# Mutating an antibody Fv against an IDEAL domain-containing protein

The starting design was an antibody Fv, with a heavy chain (HC) and a light chain (LC), modelled against a largely helical surface of an IDEAL domain-containing protein. Nothing was tested at the bench: all structures and effects on binding are predictions.

Target sequence: MNSKHGLSQGRLNAAKDYTRIFLENISRIELMYQLSLNKKVDGKEAENFIARHIKEIERDWERFKTYIEQRDDMRELD

Starting design: VH: EVQLVQSGAEVKKPGSSVKVSCKASGGDILIYTISWVRQAPGQGLEWMGGIMPYYGTANYAQKFQGRVTITADESTSTAYMELSSLRSEDTAVYYCARGEGYSSNLDSWGQGTLVTVSS VL: NFMLTQPHSVSESPGKTVTISCTRSSGSISGLFLYWYQQRPGSAPTTVIYRAIDRPSGVPDRFSGSIDSSSNSASLTISGLKTEDEADYYCQSVDDNTTIYVFGGGTKLTVL

Folding the sequences together gives this model.
Amino acid sequence: MNSKHGLSQGRLNAAKDYTRIFLENISRIELMYQLSLNKKVDGKEAENFIARHIKEIERDWERFKTYIEQRDDMRELD
Amino acid sequence: EVQLVQSGAEVKKPGSSVKVSCKASGGDILIYTISWVRQAPGQGLEWMGGIMPYYGTANYAQKFQGRVTITADESTSTAYMELSSLRSEDTAVYYCARGEGYSSNLDSWGQGTLVTVSS
Amino acid sequence: NFMLTQPHSVSESPGKTVTISCTRSSGSISGLFLYWYQQRPGSAPTTVIYRAIDRPSGVPDRFSGSIDSSSNSASLTISGLKTEDEADYYCQSVDDNTTIYVFGGGTKLTVL
């Protein structure tokens, strides 16, 4: 850590990037959900799409926490 | 699993235009990003631009701005790339590729379309 | 507005390990928007590393990725080299302000 509060411009930029990715994935889930309700896509296809995006959000969230908390295994993303 | 099938090879004269199609089967394009990437013989991959058909807005690499038009027809699950004012250096294989968002990887690729520009 | 620079070629013997670098010219390299593709002759590219370090389903665990912030670079490492790994490898990122995709120049891997 190069600052008193453990922040750097690099870490702040990474946090903003994660926010963009979370919002994008959630927005895509919402769009697929709406398409499914309007019968524009098959219900099973929509289910699989949403499940994949939820899994992606979970993975990104865990990586985001590890990065922000400066855990010992930070080398996987640093 | 989605398959992207592109239109066939083309031979074009300098100064003309080419329009390459990219049809998705086994999947959808509406809320995905469809990108166009070209590769000249013996050269690397070059991103030309992309579109998310739901929003209808295309984004282009600066090098191609003004010469390339990317469009999509959601009713047929088909994307198109049109390149105008062709030159010999535009001879390349043109790929379409699908990604799950504006910043995602390109996880499904078409087979490529050879465009040859010669006199 | 940035470039990704890769070595033009690398070679190594079967069973050995090779590392292919990808250096970003301006702005900090981001693992969140860093991808690696393999392209065999006559074929379309396929993703081998997602978000700098993740392997898509079906990619062998001998493929790995890393980021080095001090050199502003990413690396693709292939251990236990096999002859089928002979291919061109590209890194790719996205300009997060403009959503413009940028590919590295590509690296030809020869397995001797």
């Amino acid at each position: 850590m190069n600052s008193k509060h453990g922040l750097s411009q690099g870490r702040l930029n990474a946090a903003k990037d994660y926010t963009r990715i979370f919002l994008e994935n959630i927005s895509r889930i919402e769009l697929m959900y709406q398409l499914s309700l309007n019968k524009k896509v098959d219900g099973k296809e929509a289910e699989n799409f949403i499940a994949r995006h939820i899994k992606e959000i979970e993975r990104d969230w865990e990586r985001f926490k590890t990065y922000i908390e400066q855990r010992d295994d930070m080398r996987e993303l640093d | 699993e989605v398959q992207l099938v592109q239109s066939g090879a083309e031979v074009k004269k300098p100064g003309s235009s080419v329009k390459v199609s990219c049809k998705a089967s086994g999947g959808d394009i509406l809320i995905y990003t469809i990108s166009w990437v070209r590769q000249a013989p013996g050269q690397g991959l070059e991103w030309m631009g992309g579109i998310m058909p739901y929003y209808g807005t295309a984004n282009y690499a600066q090098k191609f701005q003004g010469r390339v038009t990317i469009t999509a027809d959601e009713s047929t699950s088909t994307a198109y790339m049109e390149l105008s004012s062709l030159r010999s250096e535009d001879t390349a294989v043109y790929y379409c590729a699908r990604g799950e968002g504006y910043s995602s990887n390109l996880d499904s690729w078409g087979q490529g379309t050879l465009v040859t520009v010669s006199s | 507005n940035f470039m990704l620079t890769q070595p033009h070629s690398v070679s190594e013997s079967p069973g050995k390990t090779v590392t292919i670098s990808c250096t970003r010219s301006s702005g900090s390299i981001s693992g969140l928007f860093l991808y690696w593709y393999q392209q065999r002759p006559g074929s379309a590219p396929t993703t081998v590393i997602y978000r700098a370090i993740d392997r898509p389903s079906g990619v062998p665990d001998r493929f790995s990725g890393s980021i080095d912030s001090s050199s502003n670079s990413a690396s693709l490492t292939i251990s236990g080299l096999k002859t089928e790994d002979e291919a061109d490898y590209y890194c790719q990122s996205v300009d997060d302000n403009t959503t413009i995709y940028v590919f590295g120049g590509g690296t030809k891997l020869t397995v001797l």

Residues are numbered sequentially along each chain, without an antibody numbering scheme.

CDR-H1 lay over a hydrophobic patch. HC Leu30 rested on target Leu35, HC Ile31 on target Leu31, Met32 and Phe49, and HC Tyr32 on that same phenylalanine. HC Tyr54 of CDR-H2 also met target Leu31, while HC Glu100 of CDR-H3 formed a salt bridge with target Arg52.

In CDR-L1, LC Leu32 and Phe33 lay against target Asp17 and Ile21. CDR-L2 supplied charge pairs, joining LC Arg51 to target Glu56 and Asp60, and LC Asp54 to target Arg59 and Arg63. This design served as the first lead.

## Design 1: HC L30F

The binder carrying HC L30F was predicted to match the current lead in binding the target. Leucine at this CDR-H1 position had rested on target Leu35. Phenylalanine is larger but also hydrophobic, which may explain the tolerance, although its placement was uncertain. Leucine stayed.

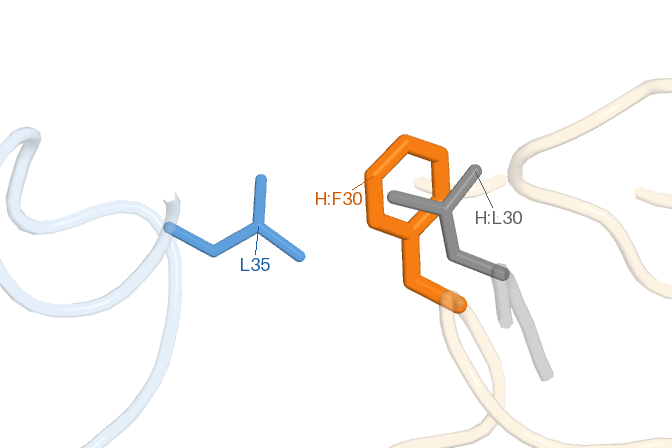
HC L30F beside target Leu35, with the old side chain in gray, the new one in orange and the target residue in blue. Only one of the repeated predictions is pictured each time, with dashes for its possible hydrogen bonds; the discussion ignores those that don't recur across predictions.

## Design 2: HC Y32I

The HC Y32I variant was predicted to be a weaker binder than the current lead. The CDR-H1 tyrosine had set its ring against target Phe49. Isoleucine could not be placed reliably, but the result suggests that hydrophobicity alone did not replace an aromatic ring. Tyrosine was retained.

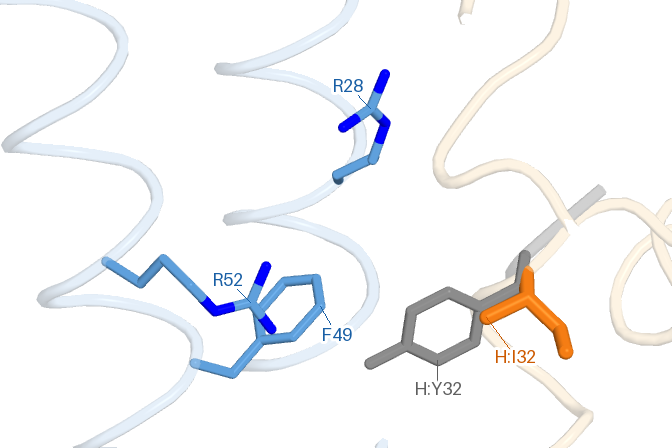
HC Y32I with target Arg28, Phe49 and Arg52.

## Design 3: HC E100D

HC E100D was flagged as possibly neutral for predicted affinity. Like glutamate, aspartate formed a salt bridge with target Arg52, leaned on target His53 and made a backbone hydrogen bond to target Arg28. An acid shorter by one methylene apparently still reached its partners from CDR-H3. The current lead was unchanged.

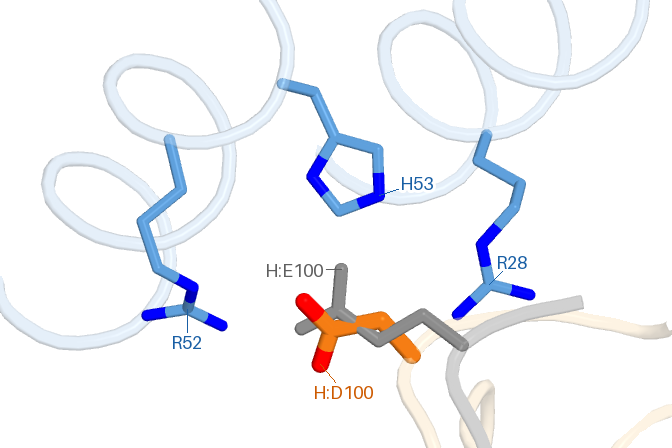
HC E100D with target Arg28, Arg52 and His53.

## Design 4: HC Y32D

For the HC Y32D variant, the computed affinity declined. Aspartate put a short, charged side chain where a ring had met target Phe49. Its position was unresolved, but a carboxylate is costly to strip of water and would plausibly suit that nonpolar neighbor poorly. The mutation was dropped.

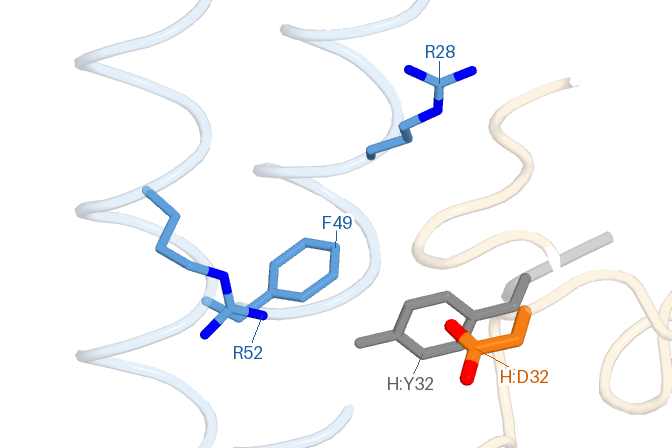
HC Y32D with target Arg28, Phe49 and Arg52.

## Design 5: HC Y32H

Carrying HC Y32H, the binder formed a modelled interaction about as strong as that of the current lead. Histidine, unlike isoleucine or aspartate, keeps a flat aromatic ring. It may have stood in for tyrosine against target Phe49, though there was no dependable structure to confirm this. Tyrosine remained.

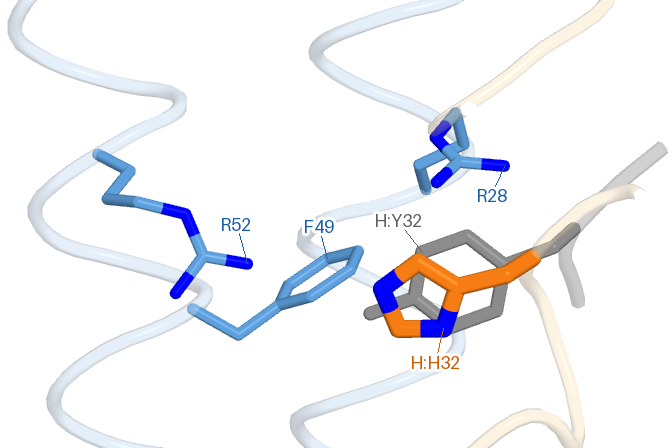
HC Y32H with target Arg28, Phe49 and Arg52.

## Design 6: HC Y32A

With HC Y32A, the binder was predicted to underperform the current lead. Alanine removes the ring that had touched target Phe49 without adding charge or branching. The new geometry was uncertain, but loss of the ring itself is the simplest explanation. The mutation was not kept.

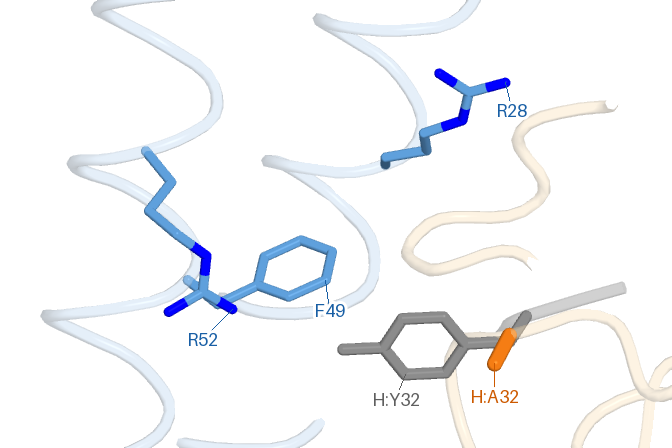
HC Y32A with target Arg28, Phe49 and Arg52.

## Design 7: HC D28S

The HC D28S variant was predicted to be a stronger binder than the current lead. Aspartate in CDR-H1 had only grazed target Glu45, whereas serine made a backbone hydrogen bond to it. Removing a negative charge near another acid probably let the loop settle close enough for that bond. This design became the current lead.

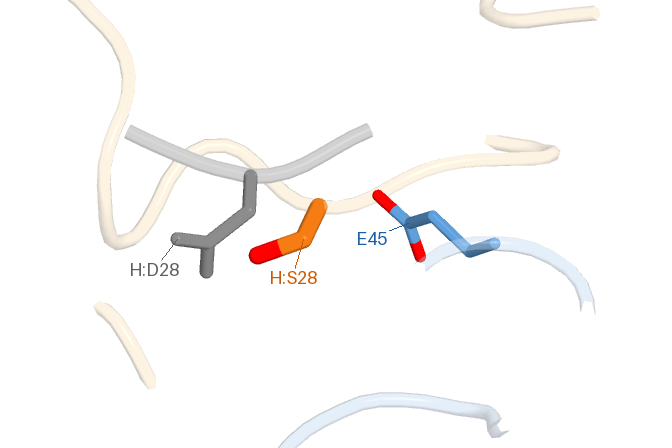
HC D28S beside target Glu45.

## Design 8: HC S28T

HC S28T was flagged as making possibly no difference to computed affinity. Threonine, also small and uncharged, kept the backbone hydrogen bond to target Glu45 and added packing against that residue and target Val41. Elsewhere, HC Glu100 lost its contact with target His53, and LC Arg51 its backbone hydrogen bond to target Arg63. The gains and losses may have cancelled, and serine stayed.

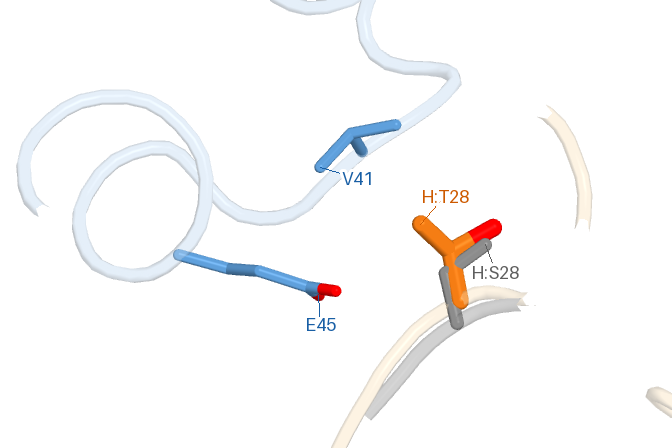
HC S28T with target Val41 and Glu45.

## Design 9: HC T57E

For the HC T57E variant, the predicted affinity held steady. Neither threonine nor glutamate at this CDR-H2 position made a lasting contact with the target, so the added charge probably remained in solvent. The mutation was not carried forward.

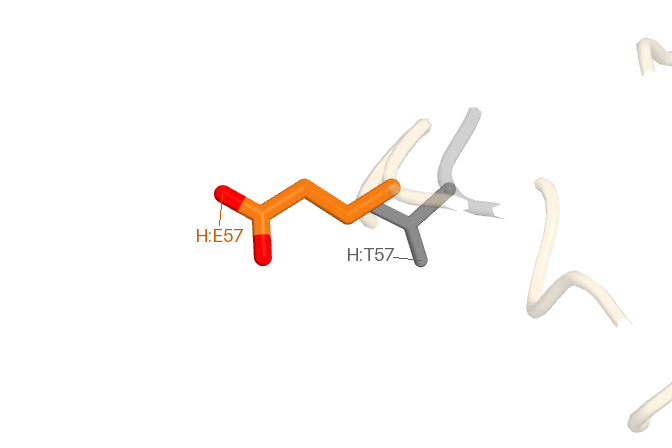
HC T57E, with no target residue near enough to be drawn.

## Design 10: HC E100A

Carrying HC E100A, the binder formed an interaction predicted to be weaker than that of the current lead. Alanine kept the backbone hydrogen bond to target Arg28 but gave up the salt bridge to target Arg52 and the contact with target His53.

HC Tyr102 gained a backbone hydrogen bond to target Glu24, and LC Tyr50 a hydrogen bond to target Glu56. These apparently did not make up for the missing acidic side chain, and glutamate was retained.

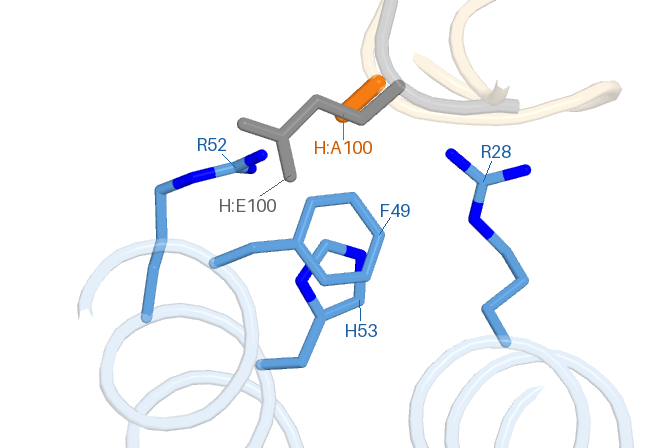
HC E100A with target Arg28, Phe49, Arg52 and His53.

## Design 11: HC E100Q

The binder bearing HC E100Q was expected to underperform the current lead in binding. Glutamine is close to glutamate in size but cannot form a salt bridge with target Arg52. Its own contacts could not be assigned. Still, with aspartate tolerated and both neutral replacements disfavored, negative charge seemed to be what mattered. The current lead stood.

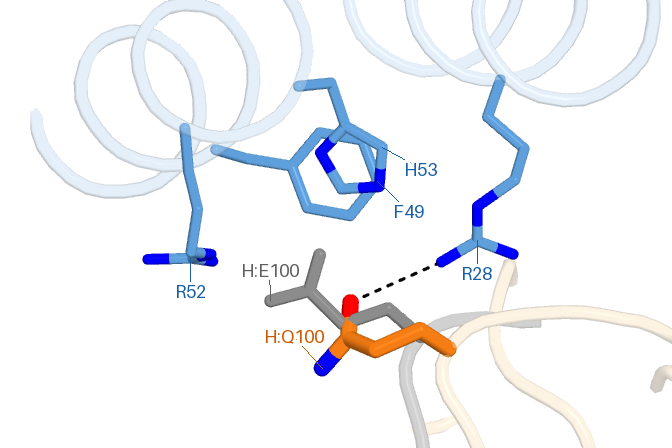
HC E100Q with target Arg28, Phe49, Arg52 and His53.

## Design 12: LC F33I

The LC F33I variant was predicted to be a far weaker binder than the current lead. In that lead, the CDR-L1 phenylalanine lay against target Ile21. Isoleucine had no trustworthy placement, so the contacts do not explain the size of the drop. The broad ring may have supported its own loop as well as covering the target. Phenylalanine stayed.

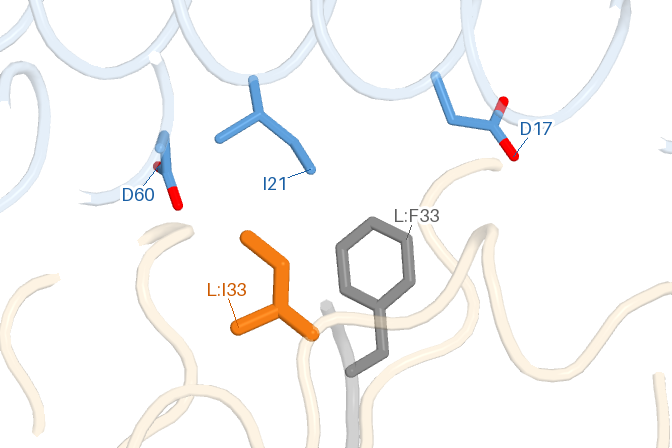
LC F33I with target Asp17, Ile21 and Asp60.

## Design 13: HC Y32N

HC Y32N was flagged for a possible large loss of predicted affinity. Asparagine is small and polar, with no ring to offer target Phe49, which fits the pattern of only histidine substituting for tyrosine. Its position was uncertain, and why the penalty was so large remains unexplained. The mutation was discarded.

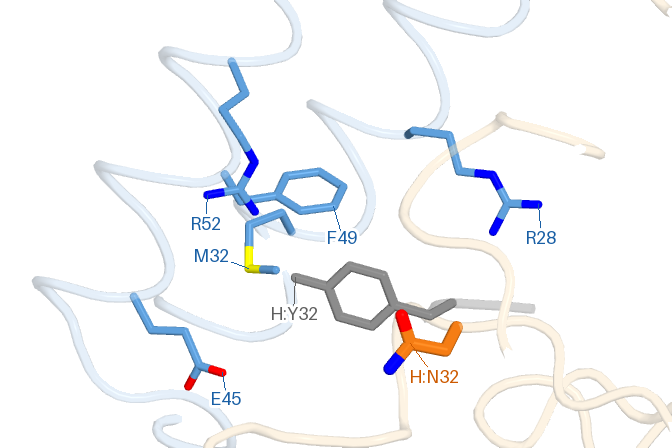
HC Y32N with target Arg28, Met32, Glu45, Phe49 and Arg52.

## Design 14: HC S28F

For the HC S28F variant, the modelled affinity declined. Phenylalanine lay against target Met32 and Leu35, and the backbone hydrogen bond to target Glu45 disappeared. HC Ile31 also lost its contact with target Leu35. The bulky ring seems to have traded a polar anchor for surface that a neighbor already covered. Serine was kept.

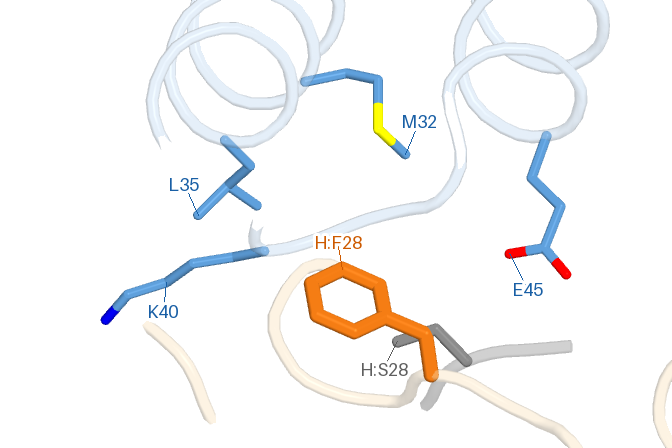
HC S28F with target Met32, Leu35, Lys40 and Glu45.

## Design 15: HC I31G

Carrying HC I31G, the binder formed an interaction computed to be stronger than that of the current lead. Isoleucine had pressed against target Leu31, Met32, Leu35 and Phe49 and made a backbone hydrogen bond to target Arg28. Glycine lost that bond and merely brushed the patch.

Other residues gained contacts: HC Tyr32 with target Met32, HC Tyr54 with target Leu35, and HC Tyr102, through a backbone hydrogen bond, with target Glu24. A like-charge encounter between HC Arg98 and target Arg52 also vanished. Glycine's small size and flexible backbone may have let the surrounding loops seat better. This design, which retained HC D28S, became the current lead.

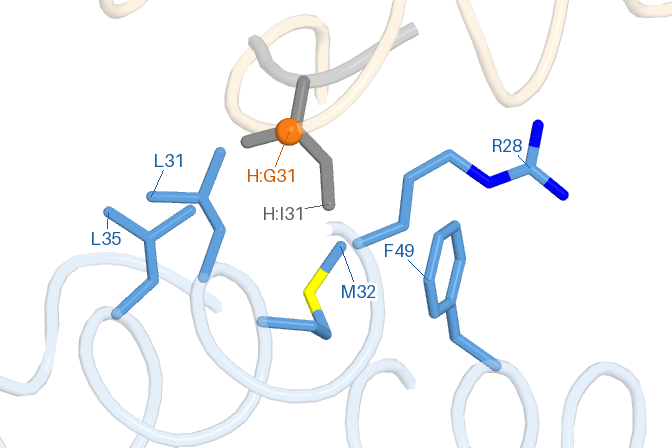
HC I31G with target Arg28, Leu31, Met32, Leu35 and Phe49.

## Design 16: LC G31E

With LC G31E, the binder was predicted to fall far short of the current lead. Neither residue at this CDR-L1 position touched the target consistently, so direct contacts give no explanation. In CDR-H3, however, HC Tyr102 and Ser103 lost their hydrogen bonds to target Glu24. Added bulk, added charge or reduced backbone freedom may have shifted how the Fv sat. Glycine stayed.

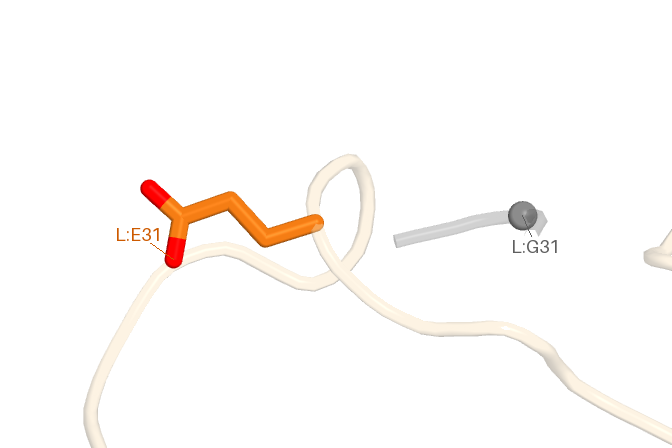
LC G31E, with the old binder overlaid on the new pose and no target residue near enough to be drawn.

## Design 17: LC D54Y

The LC D54Y variant was about equal to the current lead in predicted binding. Aspartate in CDR-L2 had formed a salt bridge with target Arg59, and tyrosine packed against that arginine instead. HC Glu100 lost touch with target His53, as did LC Ile53 with target Arg63, and HC Ser103 lost a hydrogen bond to target Glu24. Aromatic rings can pair well with arginine, which may have offset the losses. Aspartate remained.

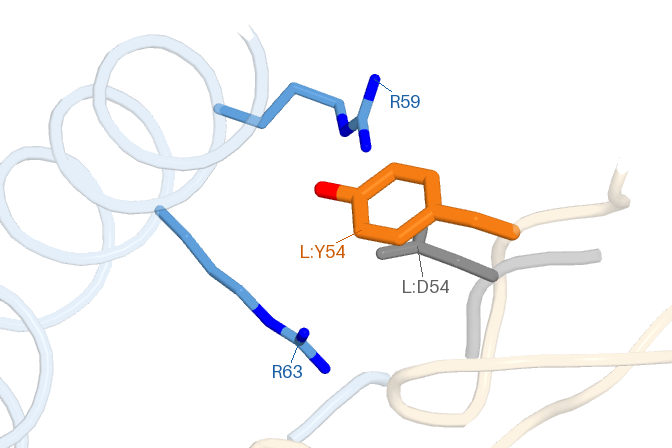
LC D54Y with target Arg59 and Arg63.

## Design 18: HC S103P

HC S103P was flagged for a possible gain in predicted affinity over the current lead. Serine had hydrogen-bonded to target Glu24 through both backbone and side chain, whereas proline rested on target Ile21. HC Tyr102 also reached that isoleucine, HC Gly101 gained a backbone hydrogen bond to target Arg28, and HC Ser28 met target Val41.

In exchange, HC Tyr102 lost its backbone hydrogen bond to target Glu24, LC Arg51 its salt bridge to target Glu56, and LC Ile53 its contact with target Arg63. Proline restricts the backbone and offers a nonpolar ring, so it may have held CDR-H3 in a shape suited to this surface. The mutation was kept.

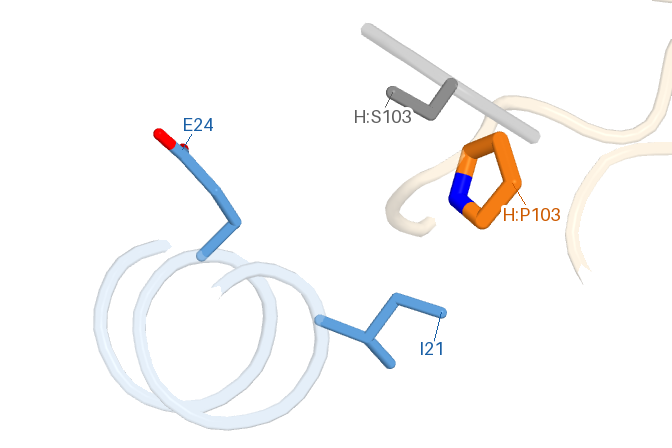
HC S103P with target Ile21 and Glu24.

## The final design

Design 18 was the best overall, combining HC D28S, I31G and S103P with an unchanged LC. It was predicted to bind far better than the starting design, and its interface was modelled with moderate confidence.

Final design: VH: EVQLVQSGAEVKKPGSSVKVSCKASGGSILGYTISWVRQAPGQGLEWMGGIMPYYGTANYAQKFQGRVTITADESTSTAYMELSSLRSEDTAVYYCARGEGYPSNLDSWGQGTLVTVSS VL: NFMLTQPHSVSESPGKTVTISCTRSSGSISGLFLYWYQQRPGSAPTTVIYRAIDRPSGVPDRFSGSIDSSSNSASLTISGLKTEDEADYYCQSVDDNTTIYVFGGGTKLTVL

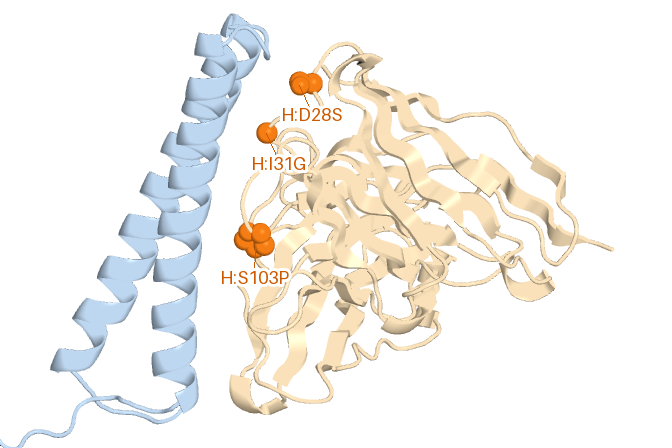
The whole final complex, with the target in pale blue, the binder in pale orange and the side chains that differ from the start as orange spheres.

## What this target wants from a binder

At the patch formed by target Leu31, Met32, Leu35 and Phe49, the predictions favored an aromatic ring at HC position 32 and glycine over isoleucine at HC position 31, with HC Leu30 and Tyr54 providing further cover. Beside target Glu45, they favored a small, uncharged residue at HC position 28, either serine or threonine. Around target Ile21, they preferred phenylalanine at LC position 33 and proline at HC position 103.

The best-supported charge pair joined an acid at HC position 100 to target Arg52, whereas LC position 54 accepted tyrosine in place of its acid. The final model also paired HC Glu74 with target Lys40, HC Arg98 with target Glu45 and LC Arg51 with target Asp60, but no mutation tested these positions.

The predictions argued against nonaromatic residues at HC position 32, neutral ones at HC position 100, aspartate or phenylalanine at HC position 28, and isoleucine at LC position 33. They also strongly favored glycine over glutamate at LC position 31, even though neither made steady contact with the target.